# Reading a nanobody interface on an ArsR-family regulator

A single phenylalanine is the only aromatic residue in this binding site on an ArsR-family DNA-binding transcriptional regulator from Bacteroidota. It sits in a loop, with an aspartate close by on either side in the sequence. A neighbouring helix contributes a glutamate, a glycine, a leucine and a glutamine.

Target sequence: MRRDVFQAIADPTRREIIGLLAQQPLHLNAVADQFDISRPAISKHIKILTQCGLVKIRKQGRERFCEPSYDALSEVAQWTLQYRHFWNEKLDALDQFLSKP

Starting nanobody: QLQLVESGGGLVQAGGSMRLSCAASGTIILGLVGWHRQAPGKQRELVARIRPVTTYYDDSVKGRFTISRDNTKNTVYLQMNSLKVEDTAVYYCAAGKKLSGYSEDEKYDYWGQGTQVTVSS

Folding the sequences together gives this model.
Amino acid sequence: MRRDVFQAIADPTRREIIGLLAQQPLHLNAVADQFDISRPAISKHIKILTQCGLVKIRKQGRERFCEPSYDALSEVAQWTLQYRHFWNEKLDALDQFLSKP
Amino acid sequence: QLQLVESGGGLVQAGGSMRLSCAASGTIILGLVGWHRQAPGKQRELVARIRPVTTYYDDSVKGRFTISRDNTKNTVYLQMNSLKVEDTAVYYCAAGKKLSGYSEDEKYDYWGQGTQVTVSS
């Protein structure tokens, strides 16, 4: 059963894990080294992110690397884009103001 | 073993632009990096910082300064536009050893030597 992506990204630590992995794939231990929380807590965060489709585990020999998967983020993007006309109107008003002498 | 070296400072006229660079050596910096500044007679203050997902800017520089990261060069930049005399300070690059997931627990464990930025009117 796939976890809700919105619940997964509500946690600031999980959002930063995604941001780290977007920079480069990392072994679980390397992810844990970046945070001042326990390795079991990081492992739980990784499990949640994997269950919602935001992280994939890739085996390379004996090592397991965490890497991002962006497919689930499309749902978040689509949710936010339904409000784009509001922001476009604000940006158009600002642009019109800045373009006048 | 992490070392931070700032560059790009100097003298610039008000309204001008300047880009500061913070090159890291020893370890690739993926987490917290901040630019701080200290004007004469004042305490050091955070100007901008970058985390894996978010950025922060002090209200005095918001809209004029941009922090960015280039992991291929292990370098963090501070692009400073529309410079004012009030921006005159020594600018320090700093990096945190750990992320906490919460901004209030930001700690900067490594500091550079600083680079002077002087904005003339």

All structures and outcomes here come from computational predictions assessed at the interface, and none is measured. Residues are numbered sequentially along each chain rather than by an antibody scheme.

The nanobody starts with all three binding loops engaged. Its Leu30, in CDR1, lies against target Gln23, Gln24 and Leu26. In CDR2, Arg51 forms a salt bridge with target Glu16, and Pro52 rests on the same helix. In CDR3, Lys98 and Leu99 meet the target's phenylalanine, Phe35. Each design below swaps nanobody residues in the working design, meaning the best one so far.

## 1. Positions 52, 98, 101 and 105

This design has isoleucine in place of Pro52, proline in place of Lys98, serine in place of Gly101 and glutamate in place of Asp105. Pro52 touches target Glu16, Gly19 and Leu20, and Lys98 hydrogen-bonds to the target's Asp33 backbone. The others make little or no contact.

Predicted affinity falls. No reliable pose emerges, so the new contacts are unknown.

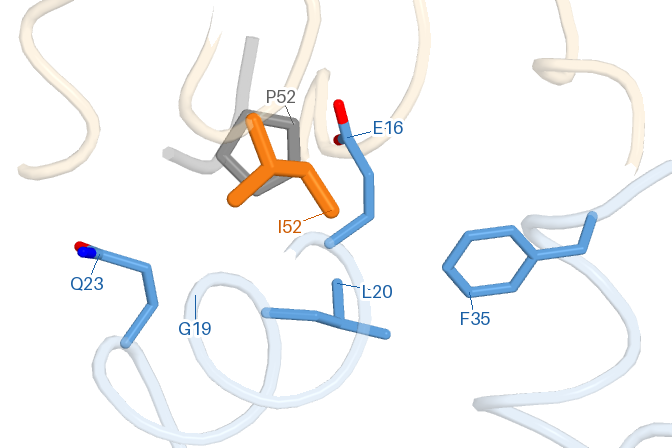
Isoleucine in place of Pro52, with the old side chain gray, the new one orange, and target residues including Glu16, Gly19 and Leu20 blue. Here and below, any dashes link polar atoms that lie close in one sampled model; a bond that most other predictions lack is treated as absent in the text.

## 2. Positions 52, 100 and 101

Isoleucine in place of the helix-facing Pro52 now comes with glycine in place of Ser100 and tyrosine in place of Gly101. The latter two positions only graze the target around Thr13.

Computed binding goes down, and the pose is again uncertain. Suspicion rests on the shared isoleucine, although neither design isolates it.

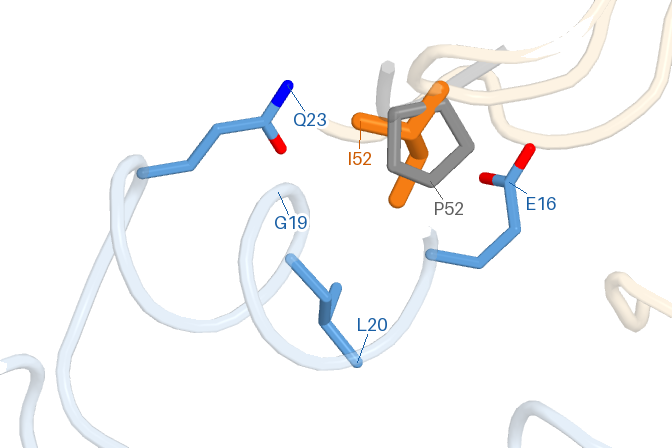
Isoleucine in place of Pro52, beside target Glu16, Gly19, Leu20 and Gln23.

## 3. Positions 28, 52 and 99

The swaps are tyrosine in place of Ile28, glutamine in place of Pro52 and phenylalanine in place of Leu99. Ile28 brushes target Gln24, while Pro52 and Leu99 both touch target Glu16 and Leu20.

Predicted affinity falls, with no dependable pose. Two larger side chains may crowd the same stretch of helix.

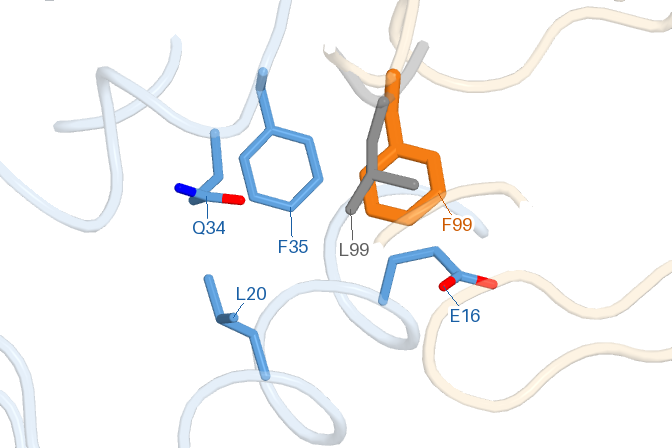
Phenylalanine in place of Leu99, with target Glu16, Leu20, Gln34 and Phe35.

## 4. Positions 52, 97, 101 and 102

The nanobody takes tyrosine in place of Pro52, valine in place of Lys97, leucine in place of Gly101 and methionine in place of Tyr102. Apart from Pro52 on the helix, only Tyr102 makes substantial contact, with target Pro12.

Computed binding goes down and the placement is unresolved. Every design so far has lost Pro52, always alongside other changes.

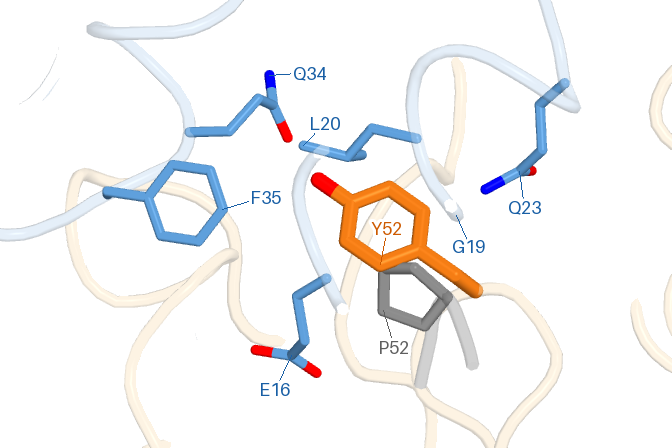
Tyrosine in place of Pro52, overlaid on the earlier pose near target Glu16, Gly19 and Leu20.

## 5. Position 53

The only swap is alanine in place of Val53, a CDR2 residue that leans on target Arg15.

Predicted affinity rises, and this becomes the working design. Ala53 keeps the Arg15 contact, touches target Glu16 and hydrogen-bonds to it through its own backbone. Trimming the branched valine probably lets the loop settle closer to the helix. Elsewhere, nanobody Arg51 gains packing against target Glu16, and framework Arg69 against target Gln23. Target Leu20 gains contact with nanobody Leu30 but loses it with Leu99.

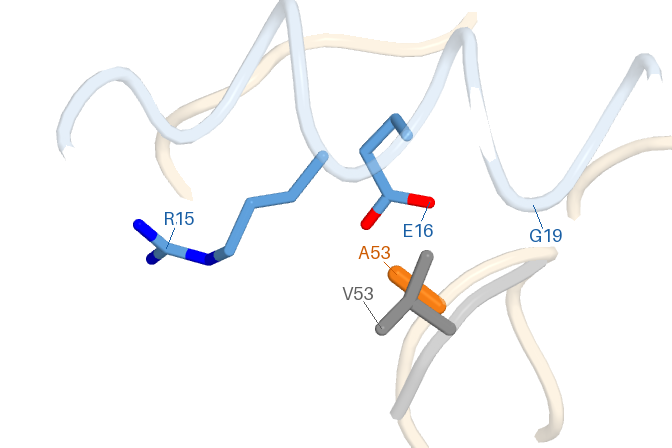
Alanine in place of Val53, with target Arg15, Glu16 and Gly19.

## 6. Positions 101, 102, 103 and 107

CDR3 receives proline in place of Gly101, aspartate in place of Tyr102, proline in place of Ser103 and arginine in place of Lys107. Gly101 skims target Pro12 and Thr13, Tyr102 rests on Pro12, and the others have no lasting contact.

Computed binding goes up, and all four swaps are kept. Pro101 lies against target Asp36 and Ile37, Arg107 grazes Asp36, and Asp102 and Pro103 have no steady partner. Nanobody Thr54 also gains a hydrogen bond to target Glu16. Proline restricts backbone motion, so the loop may be held in a more suitable shape, though no single swap can be credited.

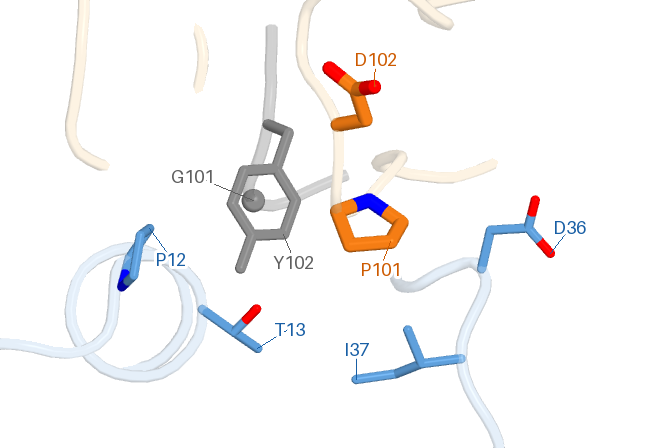
Proline in place of Gly101 and aspartate in place of Tyr102, with target Pro12, Thr13, Asp36 and Ile37.

## 7. Positions 30, 31, 99 and 107

This design puts phenylalanine in place of Leu30, threonine in place of Gly31, asparagine in place of Leu99 and glycine in place of Arg107. Leu30 covers the target patch containing Leu20 and Leu26, and Leu99 meets target Phe35. The others touch only lightly.

Predicted affinity falls sharply, leaving no trustworthy pose. Extra bulk at one leucine position and polarity at the other could disturb both hydrophobic contacts.

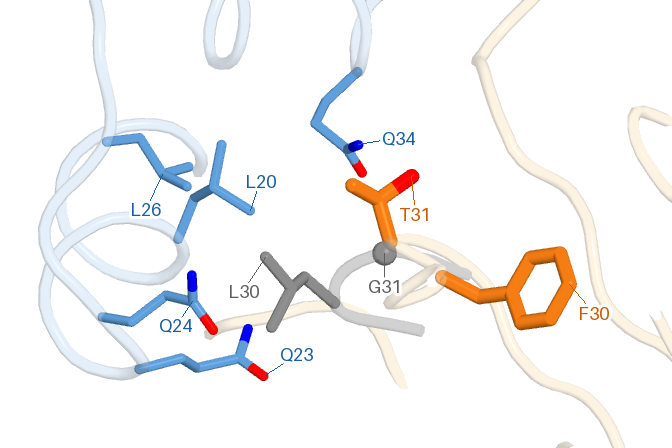
Phenylalanine in place of Leu30 and threonine in place of Gly31, overlaid on the earlier pose near target Leu20, Gln23, Leu26 and Gln34.

## 8. Position 98

Here tyrosine stands in place of Lys98, which lies along target Phe35 and Asp36 and hydrogen-bonds to the Asp33 backbone.

Computed binding goes down steeply. The pose is uncertain, but this swap alone is responsible. Lysine's flexible, positive side chain plausibly suits this acidic stretch better than a rigid, neutral ring.

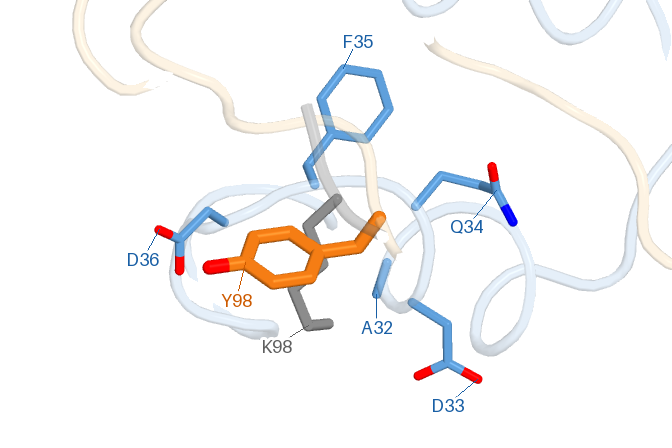
Tyrosine in place of Lys98, overlaid on the earlier pose near target Asp33, Phe35 and Asp36.

## 9. Position 29

Leucine goes in place of Ile29, which just reaches target Gln23.

Predicted affinity is essentially unchanged, and the working design stays. Leucine makes the same faint contact, so the two isomers probably look much alike to the target.

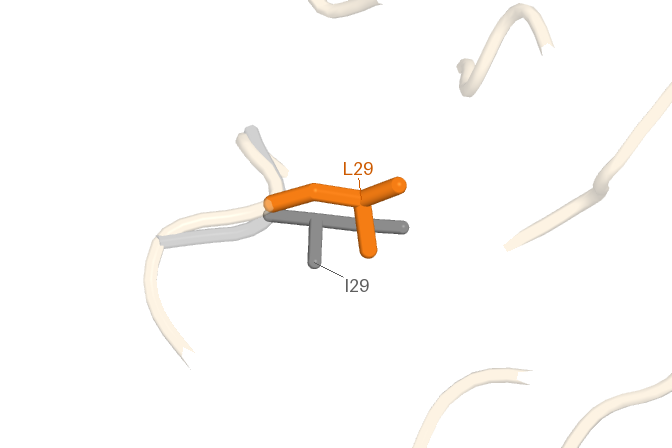
Leucine in place of Ile29, with no target residue close enough to draw.

## 10. Positions 53, 98 and 99

The swaps are glycine in place of Ala53, arginine in place of Lys98 and serine in place of Leu99. Ala53 touches target Arg15 and Glu16, while the other two hold the target segment from Asp33 to Asp36.

Computed binding goes far down, without a clear pose. Keeping a positive charge at 98 is not enough in this combination. Serine offers little hydrophobic surface, and glycine may loosen CDR2.

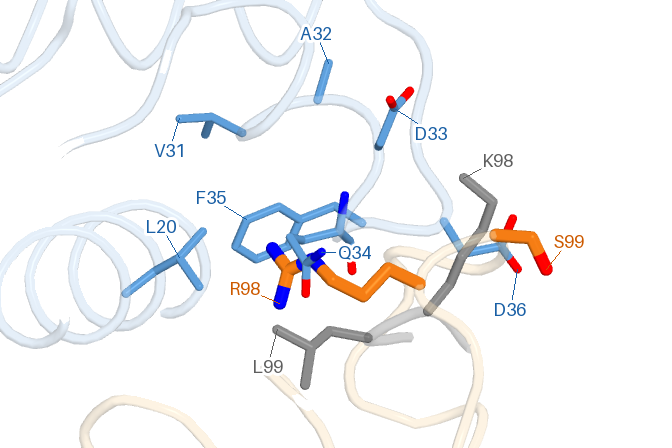
Arginine in place of Lys98 and serine in place of Leu99, overlaid on the earlier pose near target Asp33, Gln34, Phe35 and Asp36.

## 11. Positions 29, 105 and 106

Leucine in place of Ile29 returns, with lysine in place of Asp105 and aspartate in place of Glu106. Ile29 brushes target Gln23, and neither CDR3 residue has a steady contact.

Predicted affinity rises, and all three swaps enter the working design. They add no contacts, while nanobody Ala53 loses its packing against target Arg15 and framework Arg69 loses its hydrogen bond to target Gln23. The contacts do not explain the gain. Since Leu29 alone made little difference, one possibility is that a less negative CDR3 suits the acidic site.

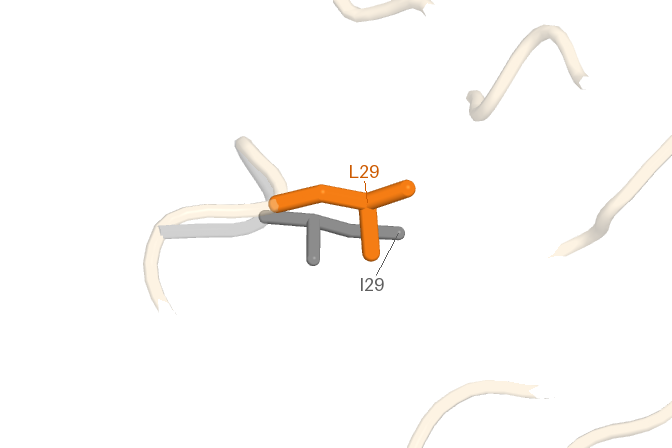
Leucine in place of Ile29, with no target residue within drawing distance.

## 12. Positions 52, 98, 99 and 100

This design has valine in place of Pro52, asparagine in place of Lys98, glutamine in place of Leu99 and threonine in place of Ser100. Pro52 sits on the target helix, Lys98 and Leu99 meet target Phe35, and Ser100 skims target Asp36.

Predicted affinity falls a long way. No pose is convincing, perhaps because CDR2 and CDR3 are disturbed together.

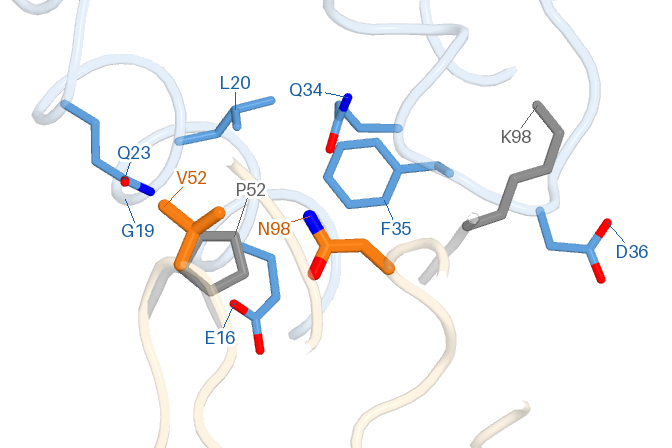
Asparagine in place of Lys98 and valine in place of Pro52, overlaid on the earlier pose near target Glu16, Leu20, Phe35 and Asp36.

## 13. Position 52

The single swap is leucine in place of Pro52, whose ring touches target Glu16, Gly19 and Leu20.

Computed binding goes down sharply, and the nanobody cannot be placed reliably. Because target Gly19 lacks a side chain, it probably leaves a shallow hollow that suits a compact ring. Proline may also set the loop's shape, which would fit the losses in designs carrying isoleucine, glutamine, tyrosine or valine here.

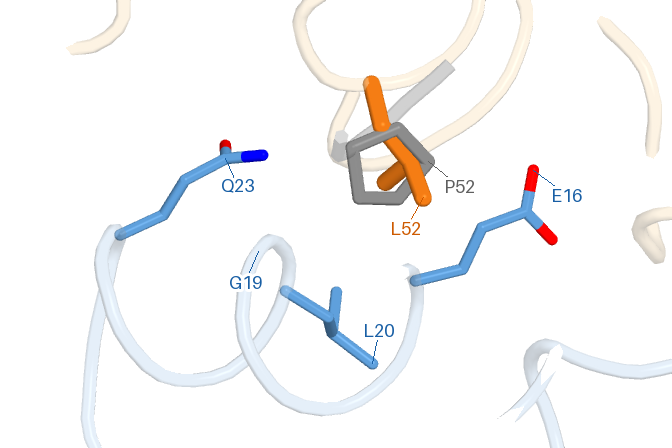
Leucine in place of Pro52, beside target Glu16, Gly19, Leu20 and Gln23.

## 14. Positions 30, 97 and 101

The nanobody takes aspartate in place of Leu30, threonine in place of Lys97 and alanine in place of Pro101. Leu30 contacts target Leu20, Gln23, Gln24 and Leu26. Lys97 grazes target Asp33 and Gln34, and Pro101 meets target Asp36 and Ile37.

The fall in predicted affinity is large. Asp30 keeps the backbone hydrogen bond to target Gln23 but none of the packing. Thr97 touches as lightly as lysine did, Ala101 retains only target Ile37, and nanobody Pro52 loses target Glu16. Placing a charge beside two target leucines is a likely cost, though it is not isolated.

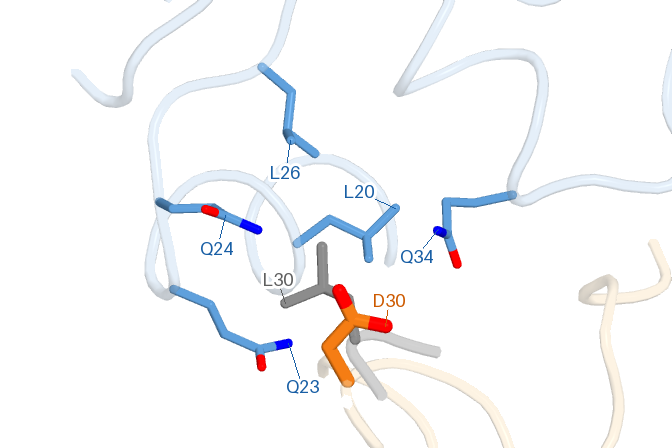
Aspartate in place of Leu30, with target Leu20, Gln23, Gln24 and Leu26.

## 15. Position 107

Glutamine goes in place of Arg107, which by now has no persistent target contact.

Computed binding holds about level, and arginine is retained. Glutamine finds no partner either, suggesting that this charge matters little.

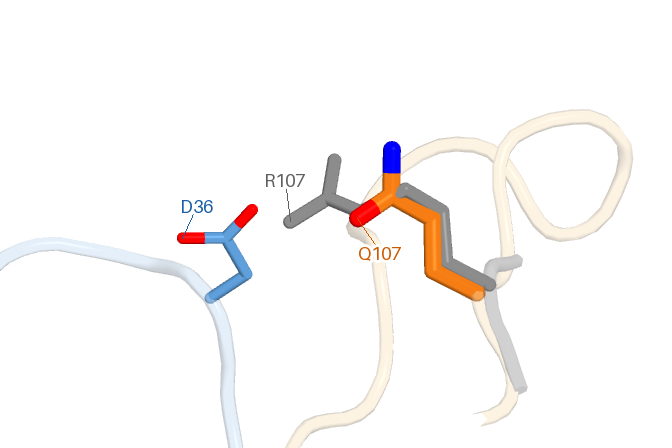
Glutamine in place of Arg107, with target Asp36.

## 16. Positions 30, 51, 98 and 99

The swaps are asparagine in place of Leu30, serine in place of Arg51, glutamate in place of Lys98 and lysine in place of Leu99. Leu30 covers the target's leucine patch, Arg51 pairs with target Glu16, and the others contact target Phe35.

Predicted affinity falls steeply, with no settled pose. Serine cannot form the salt bridge, and glutamate may be repelled by target Asp33 and Asp36. Losing both leucines probably adds to the cost.

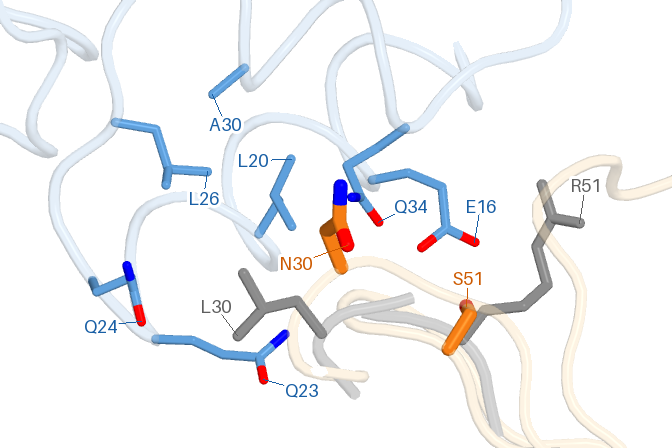
Asparagine in place of Leu30 and serine in place of Arg51, overlaid on the earlier pose near target Glu16, Leu20, Gln23 and Leu26.

## 17. Positions 30, 51, 53 and 101

This design puts alanine in place of both Leu30 and Pro101, and lysine in place of both Arg51 and Ala53. The first pair touch target residues including Leu26 and Ile37, respectively, and the second pair engage target Glu16.

Computed binding goes down by a wide margin, and the pose is doubtful. Extra positive charge near Glu16 does not rescue this combination. The alanines may leave gaps, while Lys53 may crowd the helix.

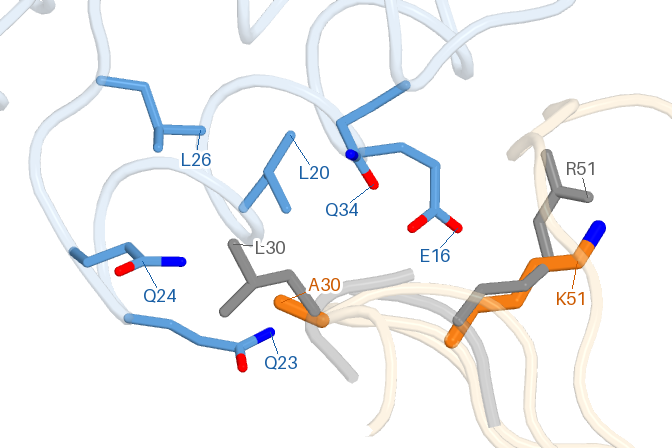
Alanine in place of Leu30 and lysine in place of Arg51, with target Glu16, Leu20, Gln23 and Leu26.

## 18. Positions 29, 54, 98 and 100

The nanobody receives valine in place of Leu29, serine in place of Thr54, asparagine in place of Lys98 and lysine in place of Ser100. Thr54 hydrogen-bonds to target Glu16, and Lys98 to the target's Asp33 backbone. The others make glancing contacts.

Predicted affinity falls sharply despite new contacts. Val29 meets target Leu20 and Gln24, Lys100 forms a salt bridge with target Asp36, and Ser54 preserves the Glu16 bond. However, the shorter Asn98 keeps its packing without the Asp33 bond, and nanobody Leu30 loses its hold on target Leu20 and Gln23. These losses seem to outweigh the gains.

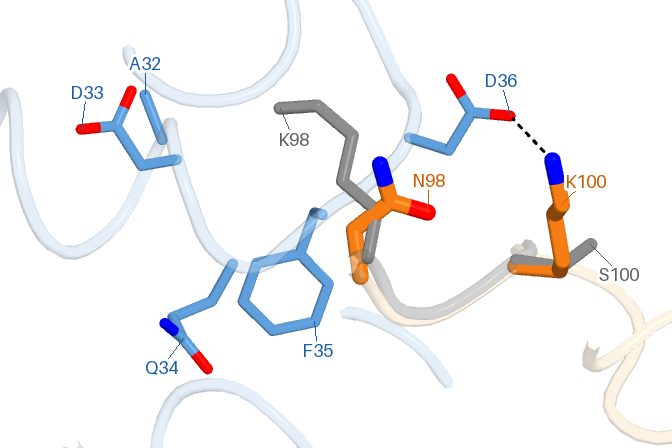
Asparagine in place of Lys98 and lysine in place of Ser100, with target Asp33, Gln34, Phe35 and Asp36.

## What this target wants from a binder

Design 11 is the best overall, with predicted affinity far above the start and a confidently modelled interface. It carries Leu29, Ala53, Pro101, Asp102, Pro103, Lys105, Asp106 and Arg107.

Final nanobody: QLQLVESGGGLVQAGGSMRLSCAASGTILLGLVGWHRQAPGKQRELVARIRPATTYYDDSVKGRFTISRDNTKNTVYLQMNSLKVEDTAVYYCAAGKKLSPDPEKDRYDYWGQGTQVTVSS

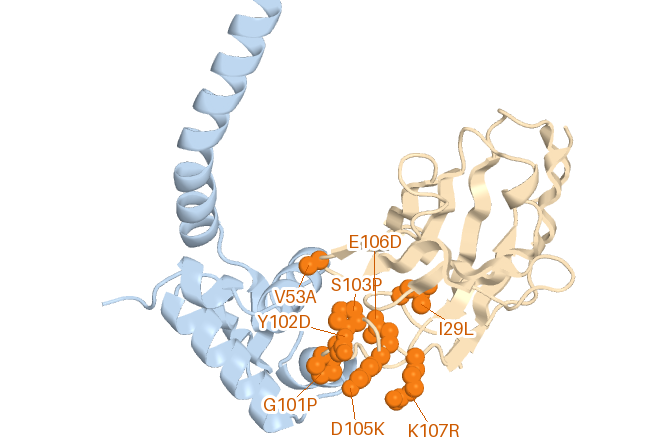
The final complex, with the target pale blue, the nanobody pale orange and side chains that differ from the start as orange spheres.

Against the target helix, the predictions favor a compact CDR2, with proline at 52 over target Gly19 and alanine rather than valine at 53. Target Glu16 is met by a salt bridge from nanobody Arg51 and hydrogen bonds from Ala53 and Thr54. In CDR1, the favored residue at 30 is leucine, which covers target Leu20 and Leu26. Its backbone and framework Asn71 both hydrogen-bond to target Gln23.

Around target Phe35, the predictions favor a long, positive lysine at 98 and an aliphatic leucine at 99, whose backbone pairs with those of target Gln34 and Asp36. Proline at 101 extends the contact to target Ile37. Single swaps support the preferences at 52, 53 and 98, while the rest are inferred from contacts and combined changes.

The predictions argue against replacing nanobody Pro52 or Lys98, putting polar side chains at 30 or 99, or trading established contacts for a new salt bridge. Peripheral positions such as 29 and 107 accept modest swaps with little change in computed binding.